# A nanobody against a Terrabacteria nuclease-like protein

The binder covers a largely helical patch of its target, where leucine, isoleucine and tyrosine side chains lie among lysines and other polar residues. The target is a Phage-Barnase-EndoU-ColicinE5/D-RelE like nuclease 3 domain-containing protein from the Terrabacteria group, possibly a single domain of it. The binder is a nanobody of 122 residues.

Target sequence: MDEDNFINVGVFREEFNKILGTDLPIEIIYQSKGLPTHMIKRQHYKCLKYINNISDIINNPDYIGVNPNESGISIEFVKKYNDNVMIGIKLNVEDNYLYVSTMHDITASKISNRLFSGRLKIFSNEIDNTSL

Starting nanobody: QVQLVESGGGLVQAGGSLRLSCAASGSTSRIGLYGWYRQAPGKQRELVAVIISGVITGYADSVEGRSTISSDNAKNTVYLQLSSLKPEDTAVYYCNANELPRPGDINTDDYWGQGTQVTVSS

Folding the sequences together gives this model.
């Protein structure tokens, strides 16, 4: 991995594996400095303004899921801002690191359909100390 | 309100270079995404390059390796340096600015300049 071209954007947590039924490494999630160029190539222009929100999406997602259409482990994090924003995270198996592979908007209809099918699951951080 | 004024366009020979400037004025404190777009006659407007928070950049395939977007925060100005220009780079180039979203933000406005013509002759 070329560390000069990557940014630390968060840490994958074991609670994500438990919800998703995956066994991904509990390691740093990286963002390539090339992610905006990739988004432009894919015409994902709307979400360029959310680039600095990637850490918030990883730490406080509204929904998480596994993308069944990828040949390898690909996971999805969704956060509801004014737009519904999805990031895709993949494992680079050769060098064993996690990275943000894409970022784009997602419609409310798609979120609903993926929740219904079980592809996406509701996520909430447990920070309430009043539970006894 | 934000106003954007482009400059630096003109006629240039193929293989040449130009530096486009976008000067922002007004209430610019919430602007965190600047983009250069272009539109050739009969074509749809396309994104060329972006700069986010003055440091994070991205480029369209058509100009990657031949362009550099940068900013000067003291002057509220964003630059697009184009080199190795080709006739297909002929277009009106527009500056676009977007406010960055904040928690609970219902609206993020964007703003457009008037455009500056770039003509690349063979």
């Amino acid at each position: 991995m070329d560390e000069d071209n990557f940014i630390n954007v968060g840490v994958f947590r074991e609670e994500f594996n438990k919800i998703l039924g995956t066994d991904l490494p509990i390691e740093i999630i990286y963002q390539s400095k090339g992610l905006p160029t990739h988004m432009i190539k894919r015409q994902h222009y709307k979400c360029l303004k959310y680039i600095n929100n990637i850490s918030d999406i990883i730490n406080n997602p509204d929904y998480i899921g596994v993308n069944p259409n990828e040949s390898g482990i690909s996971i999805e994090f969704v956060k509801k801002y004014n737009d519904n924003v999805m990031i895709g995270i993949k494992l680079n198996v050769e060098d064993n690191y996690l990275y943000v592979s894409t970022m784009h908007d997602i419609t409310a209809s798609k979120i609903s359909n993926r929740l219904f099918s079980g592809r996406l699951k509701i996520f909430s951080n447990e920070i309430d100390n009043t539970s006894l | 309100q934000v106003q954007l004024v482009e400059s630096g366009g003109g006629l240039v020979q193929a293989g040449g270079s130009l530096r486009l400037s976008c000067a922002a004025s007004g209430s610019t404190s919430r602007i965190g995404l600047y983009g250069w777009y272009r539109q050739a006659p009969g074509k749809q407007r396309e994104l060329v390059a972006v700069i986010i928070s003055g440091v994070i950049t991205g480029y369209a395939d058509s100009v990657e390796g031949r362009s550099t977007i940068s900013s000067d925060n003291a002057k509220n100005t964003v630059y697009l340096q184009l080199s190795s220009l080709k006739p297909e780079d002929t277009a009106v180039y527009y500056c676009n600015a977007n406010e960055l979203p904040r928690p609970g933000d219902i609206n993020t406005d964007d703003y457009w300049g008037q455009g500056t013509q770039v003509t690349v002759s063979s």

All structures and effects on binding are computed, and none is measured. Numbering is sequential along each chain rather than by an antibody scheme. Each round makes substitutions in the running best nanobody, and they are carried forward only if the prediction improves.

## Round 1: N98D

Asn98, in the binder's CDR3, has no consistent contact with the target. With aspartate there, predicted binding is about the same, and the starting design stays. Asp98 forms a salt bridge with target Lys49, but the attraction may only repay the cost of stripping water from the charges.

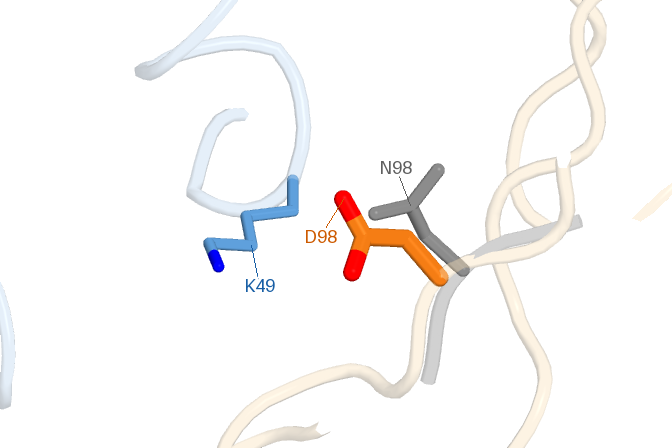
N98D beside target Lys49, with the old side chain in gray, the new one in orange and the target in blue. Each close-up shows one of several predicted models, with close polar atoms joined by dashes; the text counts only contacts that most of the models share.

## Round 2: G58P + P101S

In CDR2, Gly58 grazes target Pro36, Thr37 and Ile40, while Pro101 of CDR3 rests against target Lys49 and Tyr50. The variant comes out behind in the prediction and cannot be placed reliably. Proline may strain CDR2, or serine may sacrifice nonpolar contact in CDR3.

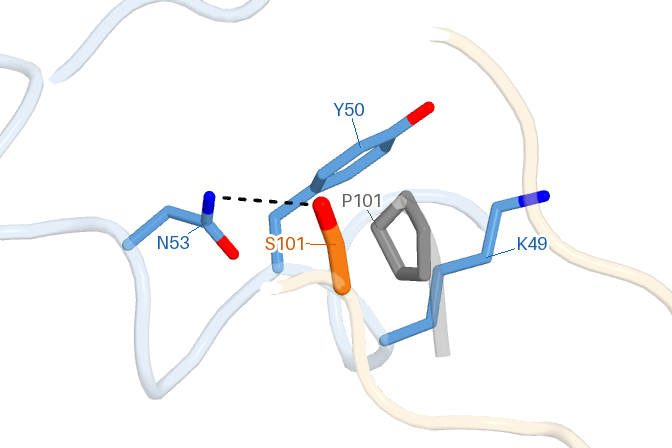
P101S with target Lys49, Tyr50 and Asn53.

## Round 3: I52P + S53Q

These substitutions replace neighbours in CDR2: Ile52 lies against target Ile51, and Ser53 hydrogen-bonds to target Asn52. This design is predicted to bind far worse. No dependable pose emerges. Proline could distort the loop and glutamine could be too long for the hydrogen bond, but their effects cannot be separated.

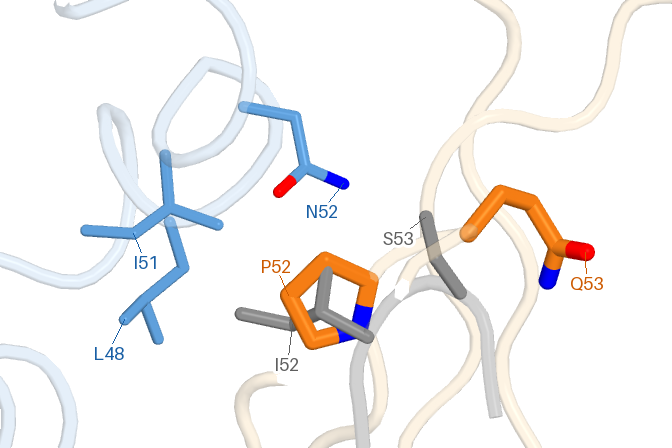
I52P + S53Q with target Leu48, Ile51 and Asn52.

## Round 4: T108S

Thr108 of CDR3 hydrogen-bonds to target Lys49. Serine leaves the prediction essentially level and is not adopted. It only brushes the lysine, suggesting that the hydrogen bond contributes little in this design.

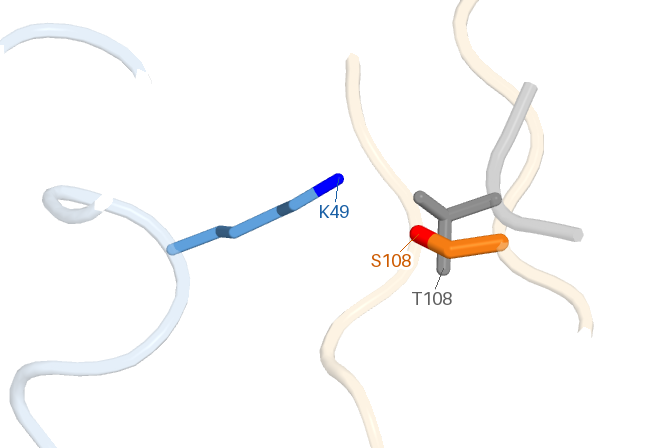
T108S beside target Lys49.

## Round 5: L33S + I106S

Leu33 of CDR1 sits against target Leu48 and Lys49, and Ile106 of CDR3 just reaches target Asn82. With serine at both positions, the nanobody is predicted to bind worse, and its placement becomes uncertain. Lost hydrophobic surface is a plausible cause, at either site or both.

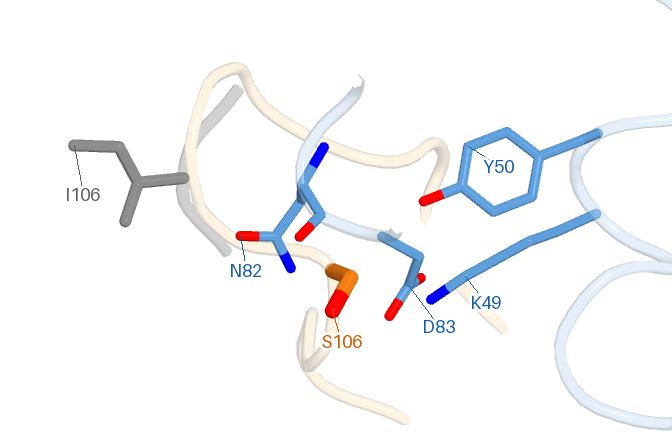
I106S, with the variant overlaid on the earlier pose, near target Lys49, Tyr50, Asn82 and Asp83.

## Round 6: N98D + D110E

Neither Asn98 nor Asp110, both in CDR3, keeps a steady hold on the target. The pair of substitutions comes out ahead in the prediction, giving a new running best.

Asp98 lies against target Lys49 and forms a salt bridge with it. In the binder's framework, Tyr37 now meets target Tyr45 and Leu47 gains a backbone hydrogen bond to it, while Asp61 leaves target Lys41. Since N98D alone is neutral, Glu110 appears to matter, by itself or with Asp98. It has no steady target contact, so its effect may be indirect.

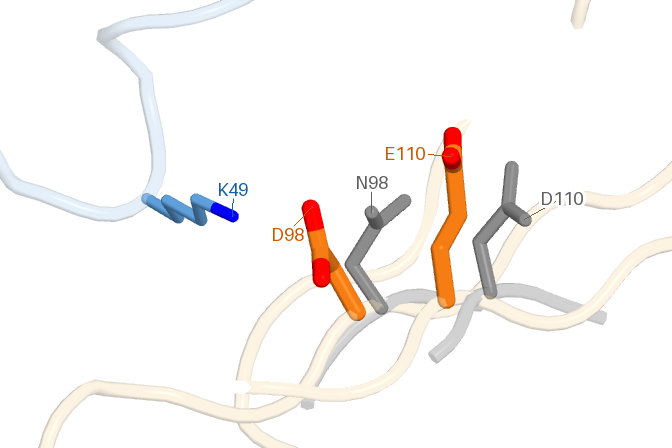
N98D + D110E with target Lys49.

## Round 7: I52V + G58E

Binder Ile52 now nestles against target Leu48 and Ile51, and binder Gly58 still skims target Pro36, Thr37 and Ile40. The variant falls far behind in the prediction, without a convincing pose. Valine may underfill the hydrophobic contact, or glutamate may force bulk and charge into a tight space.

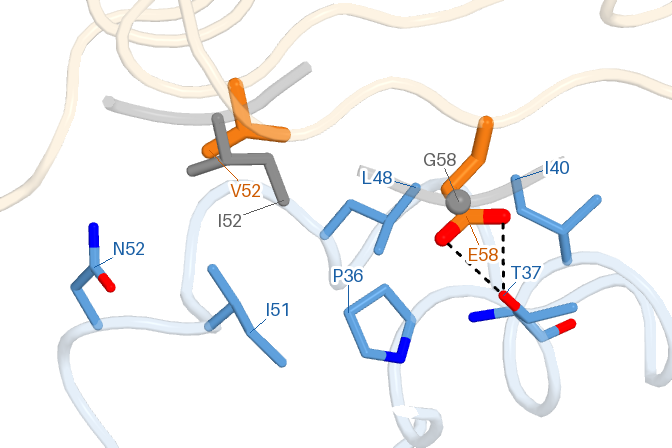
I52V + G58E with target Pro36, Thr37, Ile40, Leu48, Ile51 and Asn52.

## Round 8: I106T

In the running best, Ile106 of CDR3 leans on target loop residues Tyr81 and Asn82. The threonine variant is predicted to bind better and is carried forward. Thr106 keeps the Tyr81 contact and hydrogen-bonds to the backbone of Asn82, while binder Asp61 regains target Lys41. Having both a methyl and a hydroxyl probably suits this partly polar site.

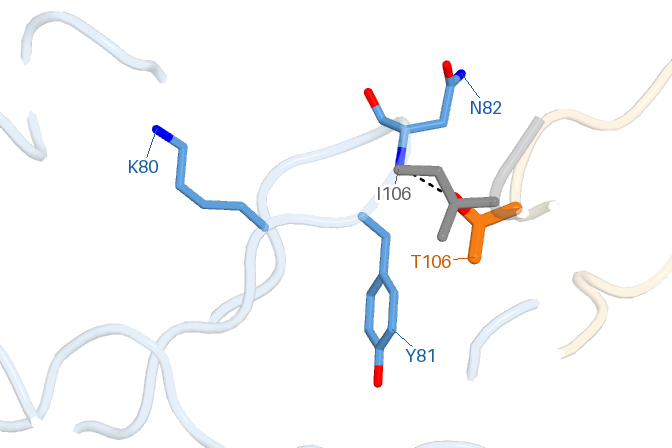
I106T with target Lys80, Tyr81 and Asn82.

## Round 9: N107S

Asn107, next along CDR3, has only a glancing contact with target Asn82. The design comes out behind in the prediction. Serine touches Asn82 just as lightly, but binder Thr106 loses its hold on target Tyr81 and Asn82, and binder Val50 parts from target Ile40. The asparagine may help to position its neighbour.

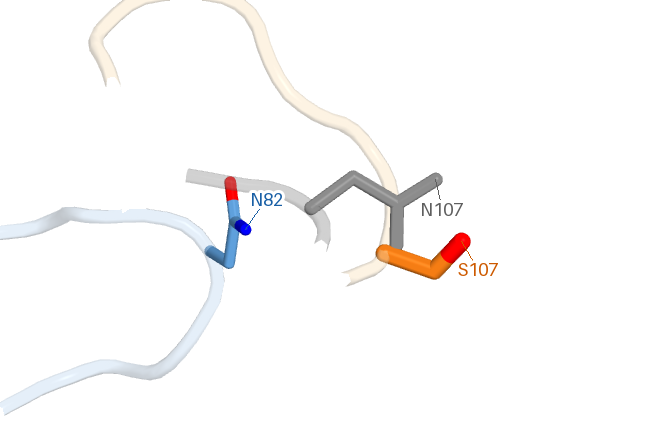
N107S beside target Asn82, with the old binder overlaid on the new pose.

## Round 10: I56V + P101W

Ile56 of CDR2 lightly touches target Pro36, Ile51 and Asn52, and Pro101 of CDR3 covers target Lys49 and Tyr50. Predicted binding is far worse.

Val56 grazes target Lys33 and Pro36. Trp101 makes a backbone-to-backbone hydrogen bond with target Lys49 and spreads over target Tyr50, Asn53, Tyr81 and Asn82. However, binder Leu33 loses target Lys49, and binder Val50 and Ile52 lose target Leu48, with Ile52 gaining target Pro36. The large ring may lever the nanobody off its hydrophobic footing, though I56V could share the blame.

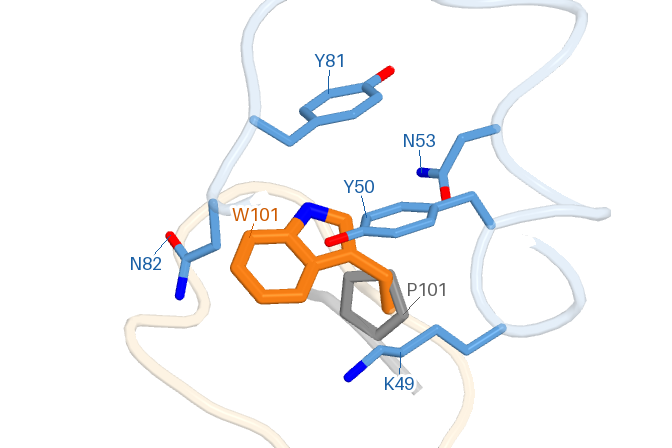
P101W with target Lys49, Tyr50, Asn53, Tyr81 and Asn82.

## Round 11: T57F

Thr57 of CDR2 lies at the fringe of target Lys33, Pro36 and Thr37. Phenylalanine puts the design ahead in the prediction and joins the running best. Phe57 only brushes Pro36 and Thr37. Elsewhere, binder Asn107 settles against target Asn82, while binder Val50 and Asp61 lose their packing against target Ile40 and Lys41, respectively. These contacts do not clearly explain the gain.

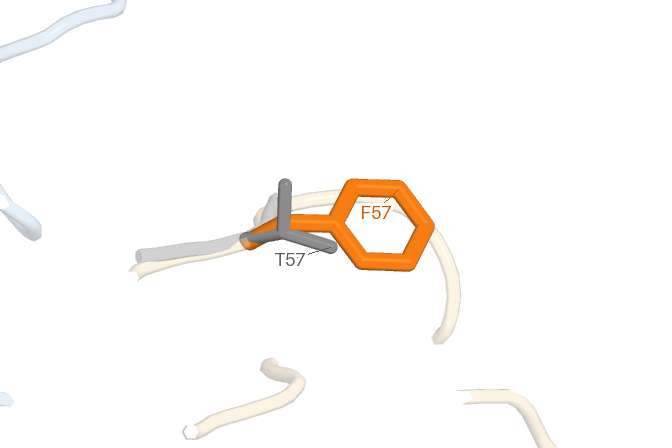
T57F, with no target residue near enough to be drawn.

## Round 12: T106I

This reversal removes the binder threonine that touches target Tyr81 and bonds to the backbone of target Asn82. The result is predicted to bind worse. Isoleucine retains Tyr81 but lacks the hydrogen bond. Binder Pro101 also loses target Lys49, and binder Asn107 loses Asn82. Together with round 8, this points to a useful role for the hydroxyl.

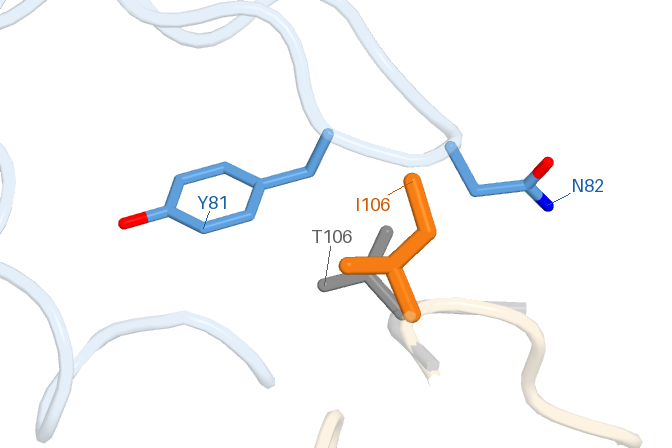
T106I with target Tyr81 and Asn82.

## Round 13: G58L

Gly58 of CDR2, in faint contact with target Pro36, Thr37 and Ile40, is now changed alone. The variant comes out far behind in the prediction. Leucine presses against Pro36 and Ile40, but binder Tyr59 loses its backbone hydrogen bond to Thr37. CDR3 contacts also rearrange, with some gained and the Thr106 hydrogen bond lost. A side chain here probably blocks the close approach that glycine allows, which also fits rounds 2 and 7.

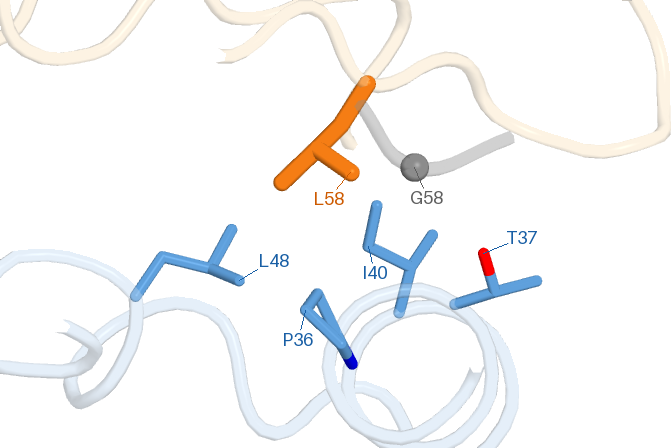
G58L with target Pro36, Thr37, Ile40 and Leu48.

## Round 14: Y59Q + T108D

Tyr59 of CDR2 has a backbone hydrogen bond to target Thr37, and Thr108 of CDR3 bonds to target Lys49. The substituted nanobody is predicted to bind far worse and finds no reliable pose. Losing the aromatic ring may unsettle CDR2, or another carboxylate may disturb the already acidic CDR3.

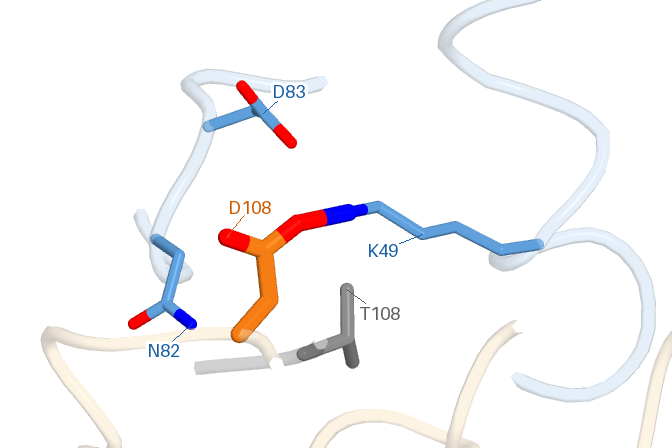
T108D with target Lys49, Asn82 and Asp83.

## Round 15: E99D

Glu99 of CDR3 scarcely reaches target Lys49. Shortening it leaves the design behind in the prediction, so glutamate stays. Asp99 makes the same marginal contact, but binder Asp61 loses a salt bridge with target Lys41, and binder Asn107 slips off target Asn82. With charge unchanged, side-chain length may matter through the shape of the loop.

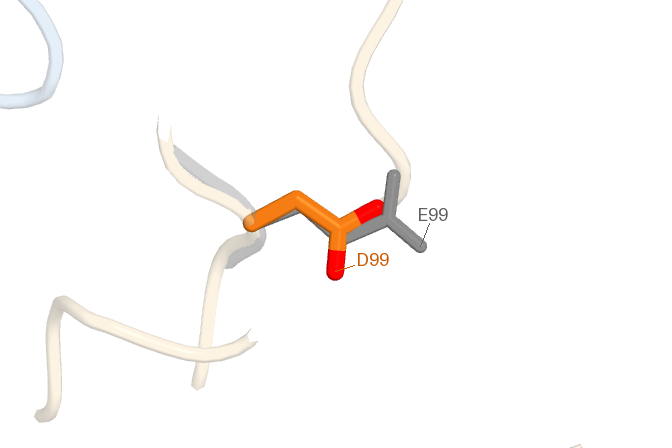
E99D, with no target residue close enough to show.

## The resulting design

The best design overall is that of round 11, carrying T57F + N98D + I106T + D110E. It is predicted to bind far better than the start, and its interface is modelled with confidence.

Final nanobody: QVQLVESGGGLVQAGGSLRLSCAASGSTSRIGLYGWYRQAPGKQRELVAVIISGVIFGYADSVEGRSTISSDNAKNTVYLQLSSLKPEDTAVYYCNADELPRPGDTNTDEYWGQGTQVTVSS

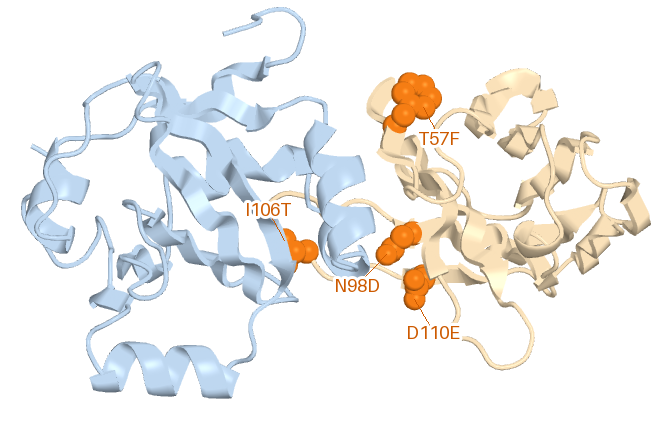
The whole final complex, with the target in pale blue, the binder in pale orange and the side chains that differ from the start as orange spheres.

## What this target asks of a binder

The predictions favor a hydrophobic centre, with binder Leu33, Val50 and Ile52 around target Leu48, and framework Tyr37 and Leu47 against target Tyr45. Target Lys49 is met in both its aspects: binder Leu33, Leu100 and Pro101 offer nonpolar surface, while Asp98 supplies a countercharge, a gain seen only alongside Glu110. The hydrogen bond from binder Thr108 seems less important.

Around this centre, the favored design pairs binder Ser53 with target Asn52, binder Tyr59 with target Thr37, and binder Asp61 with target Lys41. Threonine is preferred to isoleucine at binder position 106, where it can bond to the target backbone. The binder's Phe57, Glu99 and Asn107 are also favored, perhaps for indirect reasons.

The predictions argue against bulk at binder position 58, which is best left as glycine. Less directly, because the evidence comes from paired substitutions, they discourage disturbing binder Leu33, Ile52, Tyr59 or Pro101. New contacts appear to be a poor trade when they displace the hydrophobic centre or the hydrogen bonds around it.